# Reading a minibinder's interface with a calmodulin-dependent kinase

The target is a vertebrate calcium/calmodulin-dependent protein kinase. The site is mainly a helical stretch where lysines and arginines flank aromatic side chains, with an acidic patch nearby.

Target sequence: MPREVDGASWKKHADDIRDIYEFRDVLGTGAFSEVILAEEKTTHKLVAIKCIAKKALEGKESSIENEIAVLHKIKHPNIVALDDIYECGGHLYLIMQLVSGGELFDRIVEKGFYTERDASRLICQVLDAVKYLHDMGIVHRDLKPENLLYYSLEEDSKIMISDFGLSKMEGSGSVLSTACGTPGYVAPEVLAQKPYSKAVDCWSIGVIAYILLCGYPPFYDENDAKLFEQILKAEYEFDPPYWDDISDSAKDFIRHLMEKDPEKRFTCEQALQHPWIAGDTALDKNIHQSVSEQIKKNFAKSKWKQAFNATAVVRHMRRLQLGTSQDGPGPGQATSHGELLAPETSGDPHVGCCRDCCAESAPELPATRPPQL

The binder is a helical miniprotein of 66 residues.

Starting sequence: QWRMGTPEETAADEKETLERFAELTSLQARELFRYVFDYGDAHGYTDEEIENPGFHLYQYRKYFGV

Folding the sequences together gives this model.
């Protein structure tokens, strides 16, 4: 039995988390955290573990601990469950449900057939989950495609929201928490350094819906200042030819979510009642080729950076396990006692439970398996 | 035998690397980077060289036989 400490019923204490879990791979990293694929030693159950440095919580311990206890109570079929929380050394370890169906964009590209109705059904699940969070007084604040993971490899698999509410714990304590969010998904009021509310999640869902129908983001510029200007002004268009076959109902739905004024913006409940979600206006025309081509083109750099960062962390961890501190260590000794690393600061949001959460499923590579070796 | 290119060559390599990378899933990308880092470490390349887009493009071509 893990020990309980501090009289708090929401967390457990362990002398060494690796006595309970075998750490296997890094699934993602952030400014003050990393997500690890792990196996519980006694049951062999695979889980995702989010490691958060307690130093990042300095001065906010009581408030953050209360929020974490609330997160532990969250139960929704489209939200990745938080099973347990451990305090160990200078870190909190959040034991999360592992999901195996892969990342949103990879699944869309692989489908071969994809319609507005598919996007509507996906967005409906997201809205239902976020409404549940909002009814509990929780704002996610970091909704983006990377936080939407399929539950299983089944063709009709449900979608899961990961990383809910956790961005608050990663050093958020001010109105300006954009350092933890991806700028292209952030509501105008957040960038304007105004107070924000549940409405920021509804804006982000609008951005995600936009991308699901065309394969490119509504706000994009390599220059951050120009990107922020677009978002602040809510300057987006439904560009031909990509939007020519998309229904007016879908466009109307998006306009109500990507509304600059948060008081006029749809709530999740209002969005759930829109004809594109609740009615029968989502089209069945196949838009897969156009959306897939645009996804590949427009998200390659982000995917490259996420894969690079995750792999670099694994490489760095292996160097520390081998007892060497410098580049190019020789083969390490057989004994490894994987030490937890402070996350490398990358500036990118973590890649949550992505396709790597399905490491037990042998994923296909595009070419012949390696001639190396 | 890869060697670090000029800044112009590196910029062109970055563009081509992103075009090729766009065809990979997230998992395939992670496996490719694992291969690139392992190869670079085994053959004495520096971190700067291993991070260079030209090195990635060279390794991509070897890994996929193109």
């Amino acid at each position: 039995m893990p020990r309980e400490v501090d009289g708090a019923s929401w967390k457990k204490h362990a002398d060494d988390i690796r006595d309970i879990y075998e750490f296997r791979d890094v699934l993602g990293t952030g400014a003050f955290s990393e997500v690890i694929l792990a196996e519980e030693k006694t049951t062999h159950k695979l889980v995702a573990i989010k490691c958060i440095a307690k130093k990042a919580l300095e001065g906010k311990e009581s408030s953050i601990e209360n929020e974490i206890a609330v997160l532990h109570k969250i139960k929704h079929p489209n939200i990745v469950a938080l099973d347990d929380i451990y305090e160990c050394g200078g870190h909190l370890y959040l034991i999360m449900q592992l999901v195996s169906g892969g990342e949103l964009f990879d699944r869309i590209v692989e489908k071969g057939f994809y319609t507005e109705r598919d996007a509507s059904r996906l967005i409906c699940q997201v809205l239902d989950a976020v409404k549940y969070l909002h009814d509990m007084g929780i704002v996610h604040r970091d909704l983006k495609p990377e936080n939407l993971l399929y539950y299983s490899l089944e063709e009709d698999s449900k979608i899961m929201i990961s990383d809910f509410g956790l961005s608050k714990m990663e050093g958020s304590g001010s109105v300006l928490s954009t350092a933890c969010g991806t700028p292209g998904y952030v509501a105008p009021e957040v960038l304007a350094q105004k107070p924000y509310s549940k409405a920021v999640d509804c804006w982000s869902i609008g951005v995600i819906a936009y991308i699901l129908l065309c394969g490119y983001p509504p706000f994009y510029d390599e220059n951050d200042a120009k990107l922020f200007e677009q978002i602040l002004k809510a300057e987006y268009e439904f560009d031909p030819p990509y939007w020519d076959d998309i229904s007016d109902s879908a466009k109307d739905f998006i306009r109500h979510l990507m509304e600059k004024d948060p008081e006029k913006r749809f709530t999740c409940e209002q969005a759930l009642q829109h004809p594109w979600i609740a009615g029968d206006t989502a089209l069945d025309k196949n838009i897969h080729q156009s959306v897939s081509e645009q996804i590949k083109k427009n998200f390659a750099k982000s995917k490259w950076k996420q894969a690079f960062n995750a792999t670099a962390v694994v490489r760095h961890m292996r160097r520390l396990q081998l007892g060497t501190s410098q580049d190019g260590p020789g083969p390490g000794q057989a004994t490894s006692h994987g030490e937890l690393l402070a996350p490398e600061t990358s500036g990118d949001p973590h890649v949550g439970c992505c396709r790597d959460c399905c490491a037990e499923s042998a994923p296909e590579l595009p070419a012949t398996r390696p001639p190396q070796l | 035998q890869w060697r670090m290119g000029t800044p112009e060559e590196t910029a062109a390599d970055e563009k081509e690397t992103l075009e090729r990378f766009a065809e990979l899933t997230s998992l395939q990308a992670r496996e490719l980077f694992r291969y690139v880092f392992d190869y670079g470490d085994a053959h004495g390349y520096t971190d700067e060289e291993i991070e260079n887009p030209g090195f990635h493009l060279y390794q991509y071509r070897k890994y996929f036989g193109v």

Every structure and change in binding here is a computer prediction, not a measurement. Each variant makes a few swaps in the template, the best design so far, and is compared with it.

## 1. L24Y and R30I

The binder's loop residue L24 makes a backbone hydrogen bond to target K303. Its R30, in helix 2, hydrogen-bonds to the backbone of target V26. Do these swaps make the association less stable?

No, it is predicted to become more stable, and both enter the template. Y24 keeps the backbone bond and reaches target P370, while I30 rests against target L27 and A307. The binder shifts, bringing its T17 and L32 onto target W304. Extra nonpolar contact may explain the gain, though neither swap is tested alone.

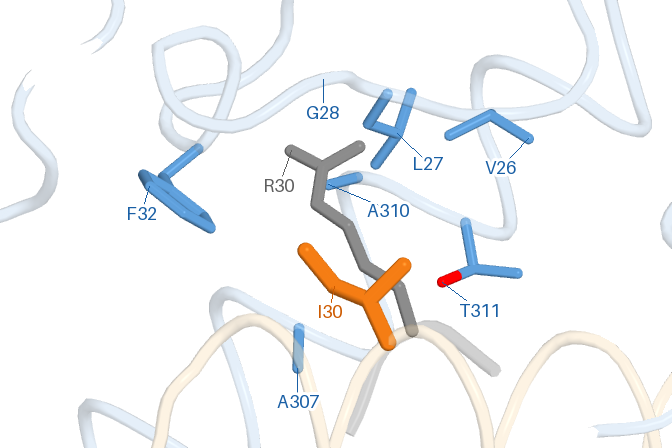
R30I near target V26, L27 and A307, with the old side chain gray, the new one orange and target residues blue. Here and below, any dashes link polar atoms that lie close in one sampled model; the description keeps to bonds found in a majority of the models.

## 2. F21Y, Y24F, T25P and D41Y

Binder F21, in helix 1, leans on target W304. In the loop, Y24 meets target K303 and P370, and T25 grazes target D106, E110 and K303. Helix 2's D41 forms a salt bridge with target R315. Does this set weaken or strengthen binding?

It weakens predicted binding greatly, leaving no reliable placement for the binder. Tyrosine cannot replace D41's charge, and proline may distort the loop, but the causes cannot be separated.

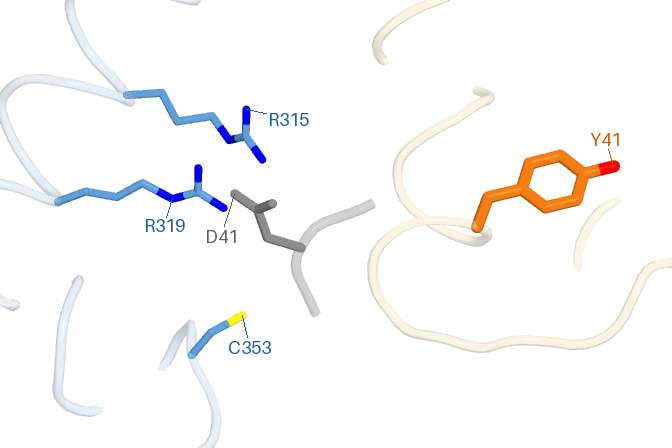
D41Y laid onto the template's pose, near target R315 and R319.

## 3. T25I and F37I

Binder T25 sits at the interface's edge, while F37 in helix 2 nestles among target F308, T311, A312 and R315. With isoleucine at both positions, would the binder hold on more firmly?

No, far less firmly in the model, which cannot settle on a pose. Isoleucine probably fails to cover the surface that a flat ring spans, although T25 has also changed in another poor variant.

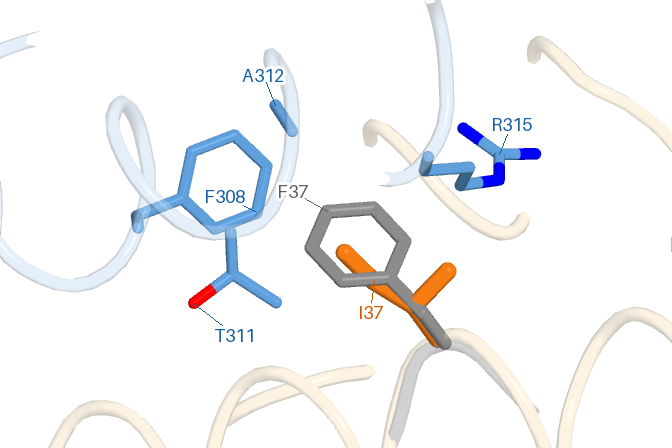
F37I laid onto the template's pose, beside target F308, T311, A312 and R315.

## 4. E14D and D38L

Both binder acids form salt bridges: E14 in helix 1 with target K301, and D38 in helix 2 with target R318. How do these swaps affect binding?

Very negatively, the prediction says, and no trustworthy complex emerges. Shortening one acid and removing the other plausibly weakens the charge match with this basic helix.

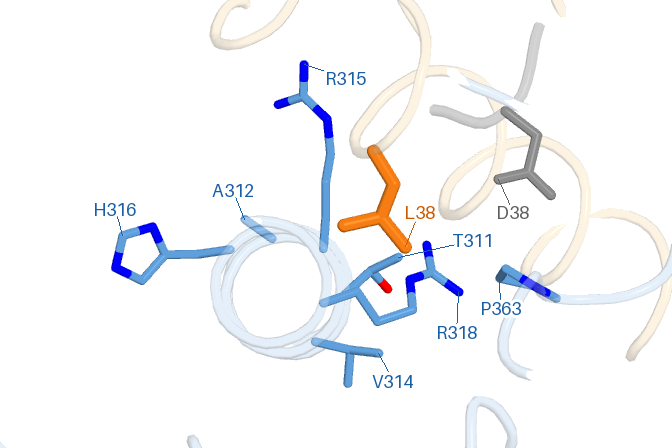
D38L laid onto the template's pose, near target R315 and R318.

## 5. E14D and L32I

Binder E14 pairs with target K301, and L32 in helix 2 touches target W304. Does this variant deserve priority for making?

No, predicted binding falls. Neither new residue keeps a lasting target contact. The binder shifts, gaining contacts through A11 and A22 but losing E51's with target F308. Aspartate may be too short to reach the lysine, and isoleucine's branching may fit less well.

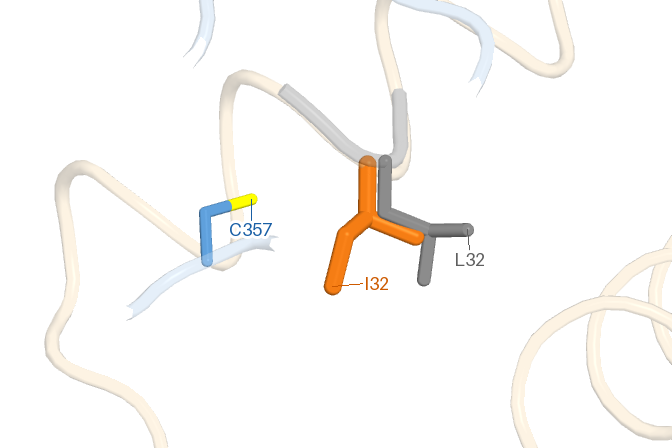
L32I near target C357, with the old binder laid onto the new pose.

## 6. F21I and Y60F

Binder F21 lies against target W304, whereas Y60 in helix 4 has no consistent target contact. What is the expected outcome?

Binding probably improves, and both swaps join the template. I21 touches target K303 as well as W304 and makes a backbone hydrogen bond to K303. In the adjusted pose, binder E14 and P53 reach W304 while L32 leaves it. The smaller isoleucine may let helix 1 seat better. F60 still makes no steady contact, but an indirect contribution remains possible.

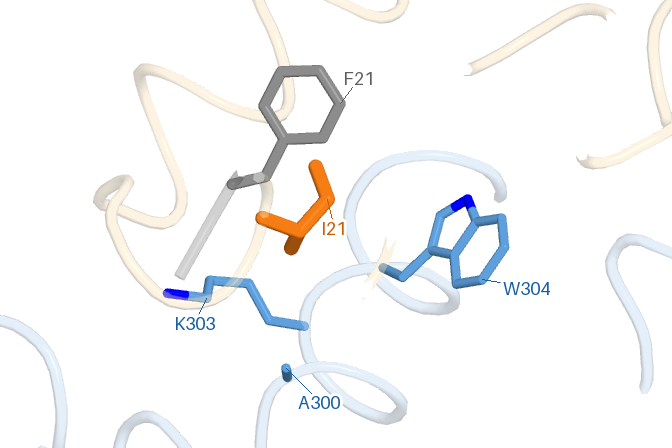
F21I beside target A300, K303 and W304.

## 7. D38L and E51Y

Binder D38 now only brushes target R318, and E51 in helix 3 rests on target F308. Do these swaps destabilize the association?

Yes, severely, according to the model, which finds no convincing arrangement. Tyrosine may crowd F308, and both swaps remove negative charge near a basic surface. D38's faint contact does little to explain so large a drop.

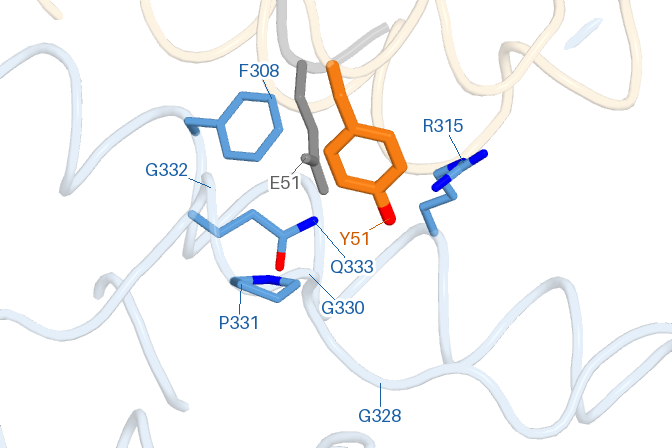
E51Y laid onto the template's pose, near target F308 and R315.

## 8. A22K and I30T

Binder A22, in helix 1, touches target K296 and makes a backbone hydrogen bond to K303. Binder I30 contacts target L27 and A307. Is binding strengthened or weakened?

It is predicted to weaken. K22 keeps the old contacts and adds target K297 and A300, but T30 only skims target A307 and T311, and binder I21 slips off W304. A lysine among lysines may be repelled, and threonine may be too small to pack well here.

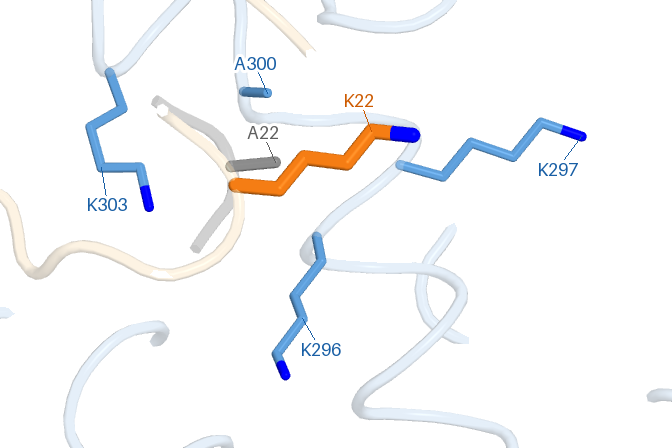
A22K near target K296, K297, A300 and K303, with the old binder laid onto the new pose.

## 9. I21T and E51A

Binder I21 engages target K303 and W304, and E51 lies against target F308. Would these smaller side chains give a firmer hold?

No, the modelled hold is looser. T21 keeps W304 but loses K303, while A51 still touches F308. Around target W304, binder L32 and F60 replace E14 and P53. The likely cost is poorer packing at position 21, perhaps compounded by losing E51's charge.

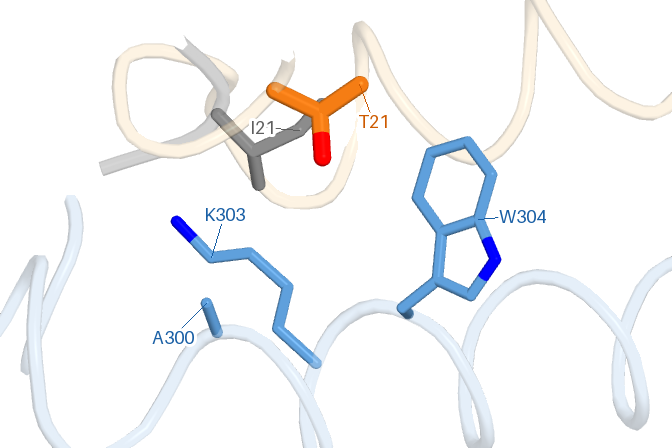
I21T beside target A300, K303 and W304.

## 10. E31L, F33L, R34V and D38L

All sit in binder helix 2. F33 spans target W304, A307, F308 and T311. R34 forms a salt bridge with target D25 and touches target L27, but lies near the like-charged R318. E31 and D38 lightly touch target L27 and R318, respectively. What is the impact on binding?

Strongly negative, most likely, with no dependable predicted pose. Leucine may lack the reach needed at position 33, and valine gives up the salt bridge. D38L has now accompanied a steep decline in each appearance, though always with other swaps.

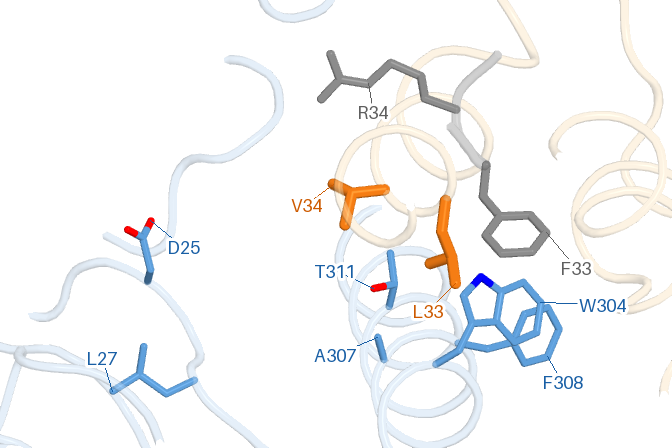
F33L and R34V near target D25, L27, W304, A307, F308 and T311.

## 11. S26E and I50D

Binder S26, in helix 2, hydrogen-bonds to target E103 and D106, using its backbone as well for D106. I50 in helix 3 has glancing contact with target F308 and R315. Should this variant be prioritized?

No, predicted binding drops sharply, and the binder's position becomes uncertain. Glutamate puts negative charge against an acidic patch where serine could donate a hydrogen bond. That is a plausible cause, though I50D could also disturb the binder's own packing.

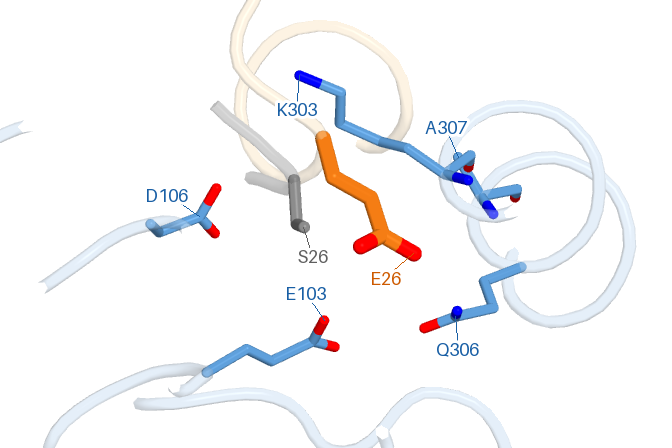
S26E laid onto the template's pose, near target E103, D106 and K303.

## 12. T17V, Y24L, I30R and F33M

Binder T17, in helix 1, touches target W304, and Y24's backbone bonds to target K303. I30 meets target L27 and A307, while F33 covers target W304, A307, F308 and T311. What outcome should we expect?

Predicted binding improves, and all these swaps enter the template, returning positions 24 and 30 to their starting residues. V17 and M33 keep their predecessors' partners, L24 keeps the backbone bond, and R30 retains A307. Binder R34 is no longer close to target R318.

Valine may suit the tryptophan better than polar threonine, and long, flexible methionine may mold itself to the surface. No single swap can take the credit. Evidently the first variant's tyrosine and isoleucine are dispensable in this setting.

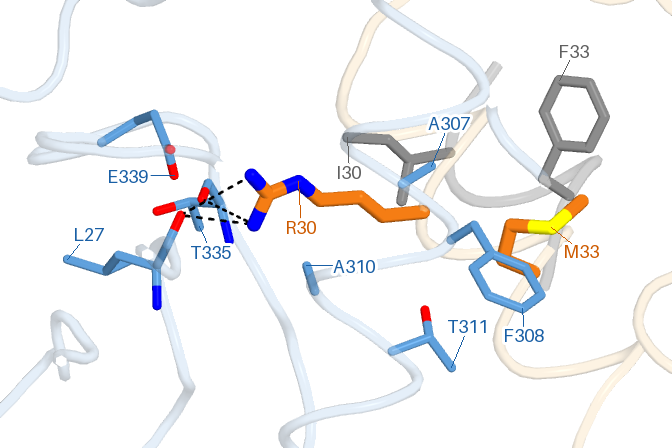
I30R and F33M near target L27, A307, F308 and T311.

## 13. D41E and D47E

Binder D41 in helix 2 and D47 in helix 3 each form a salt bridge with target R315. Does lengthening them make the association less stable?

No, computed stability is about the same, and the template stays. E41 keeps its bridge, E47 loses steady contact, and binder M33 leaves target T311. The remaining bridge and unchanged charge may be enough.

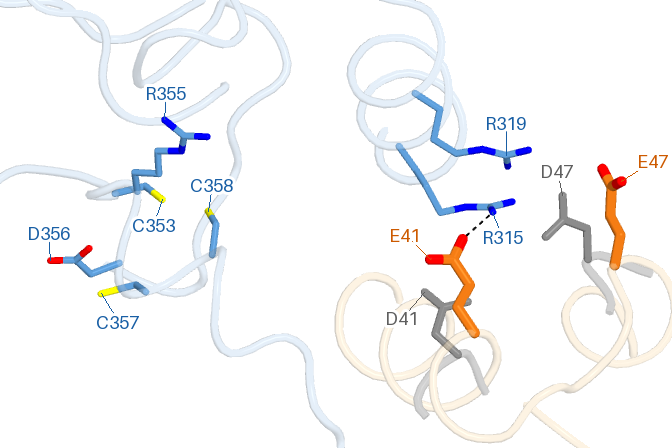
D41E and D47E near target R315 and R319.

## 14. D41E and E51Q

Binder D41 pairs with target R315, and E51 sits against target F308. Do these swaps weaken or strengthen binding?

Neither: predicted binding holds steady, so the template is kept. E41 and Q51 preserve those contacts. Glutamine resembles glutamate in shape, suggesting that fit matters more than charge at position 51.

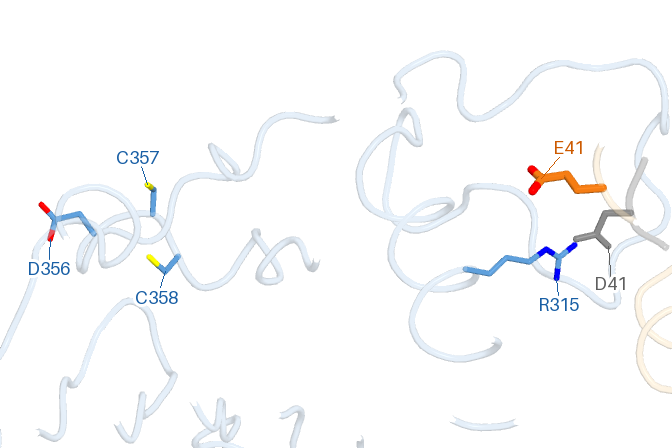
D41E near target R315.

## What this target wants

The best design is variant 12, predicted to bind far better than the start, with a confidently modelled interface. Its net changes are T17V, F21I, F33M and Y60F.

Final sequence: QWRMGTPEETAADEKEVLERIAELTSLQARELMRYVFDYGDAHGYTDEEIENPGFHLYQFRKYFGV

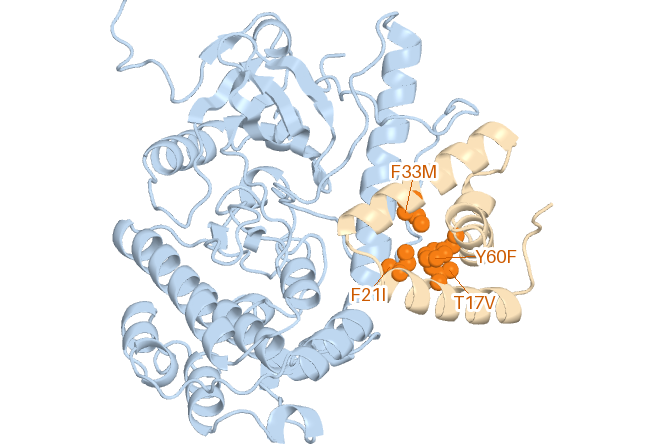
The whole final complex, with the target pale blue, the binder pale orange and side chains that differ from the start as orange spheres.

The predictions favor nonpolar cover over target W304 and F308. Binder V17, L18, I21, M33, P53 and H56 surround the tryptophan, while M33, F37, E51 and H56 meet the phenylalanine. The favored choices are isoleucine at binder position 21, methionine or phenylalanine at 33, and a retained aromatic ring at 37.

Around that core, they favor matched polar partners: binder E14 for target K301, either acid at binder position 41 for target R315, and binder S26 for target E103 and D106. Binder position 24 bonds through its backbone and accepts leucine or tyrosine. Position 30 accepts arginine or isoleucine, and position 51 glutamate or glutamine.

The binder changes to avoid are an acid at 26, a lysine at 22, a shorter acid at 14, threonine at 21 or 30, and uncharged replacements for D38 or D41. Each warning comes from combined swaps, so it is a lead to test individually.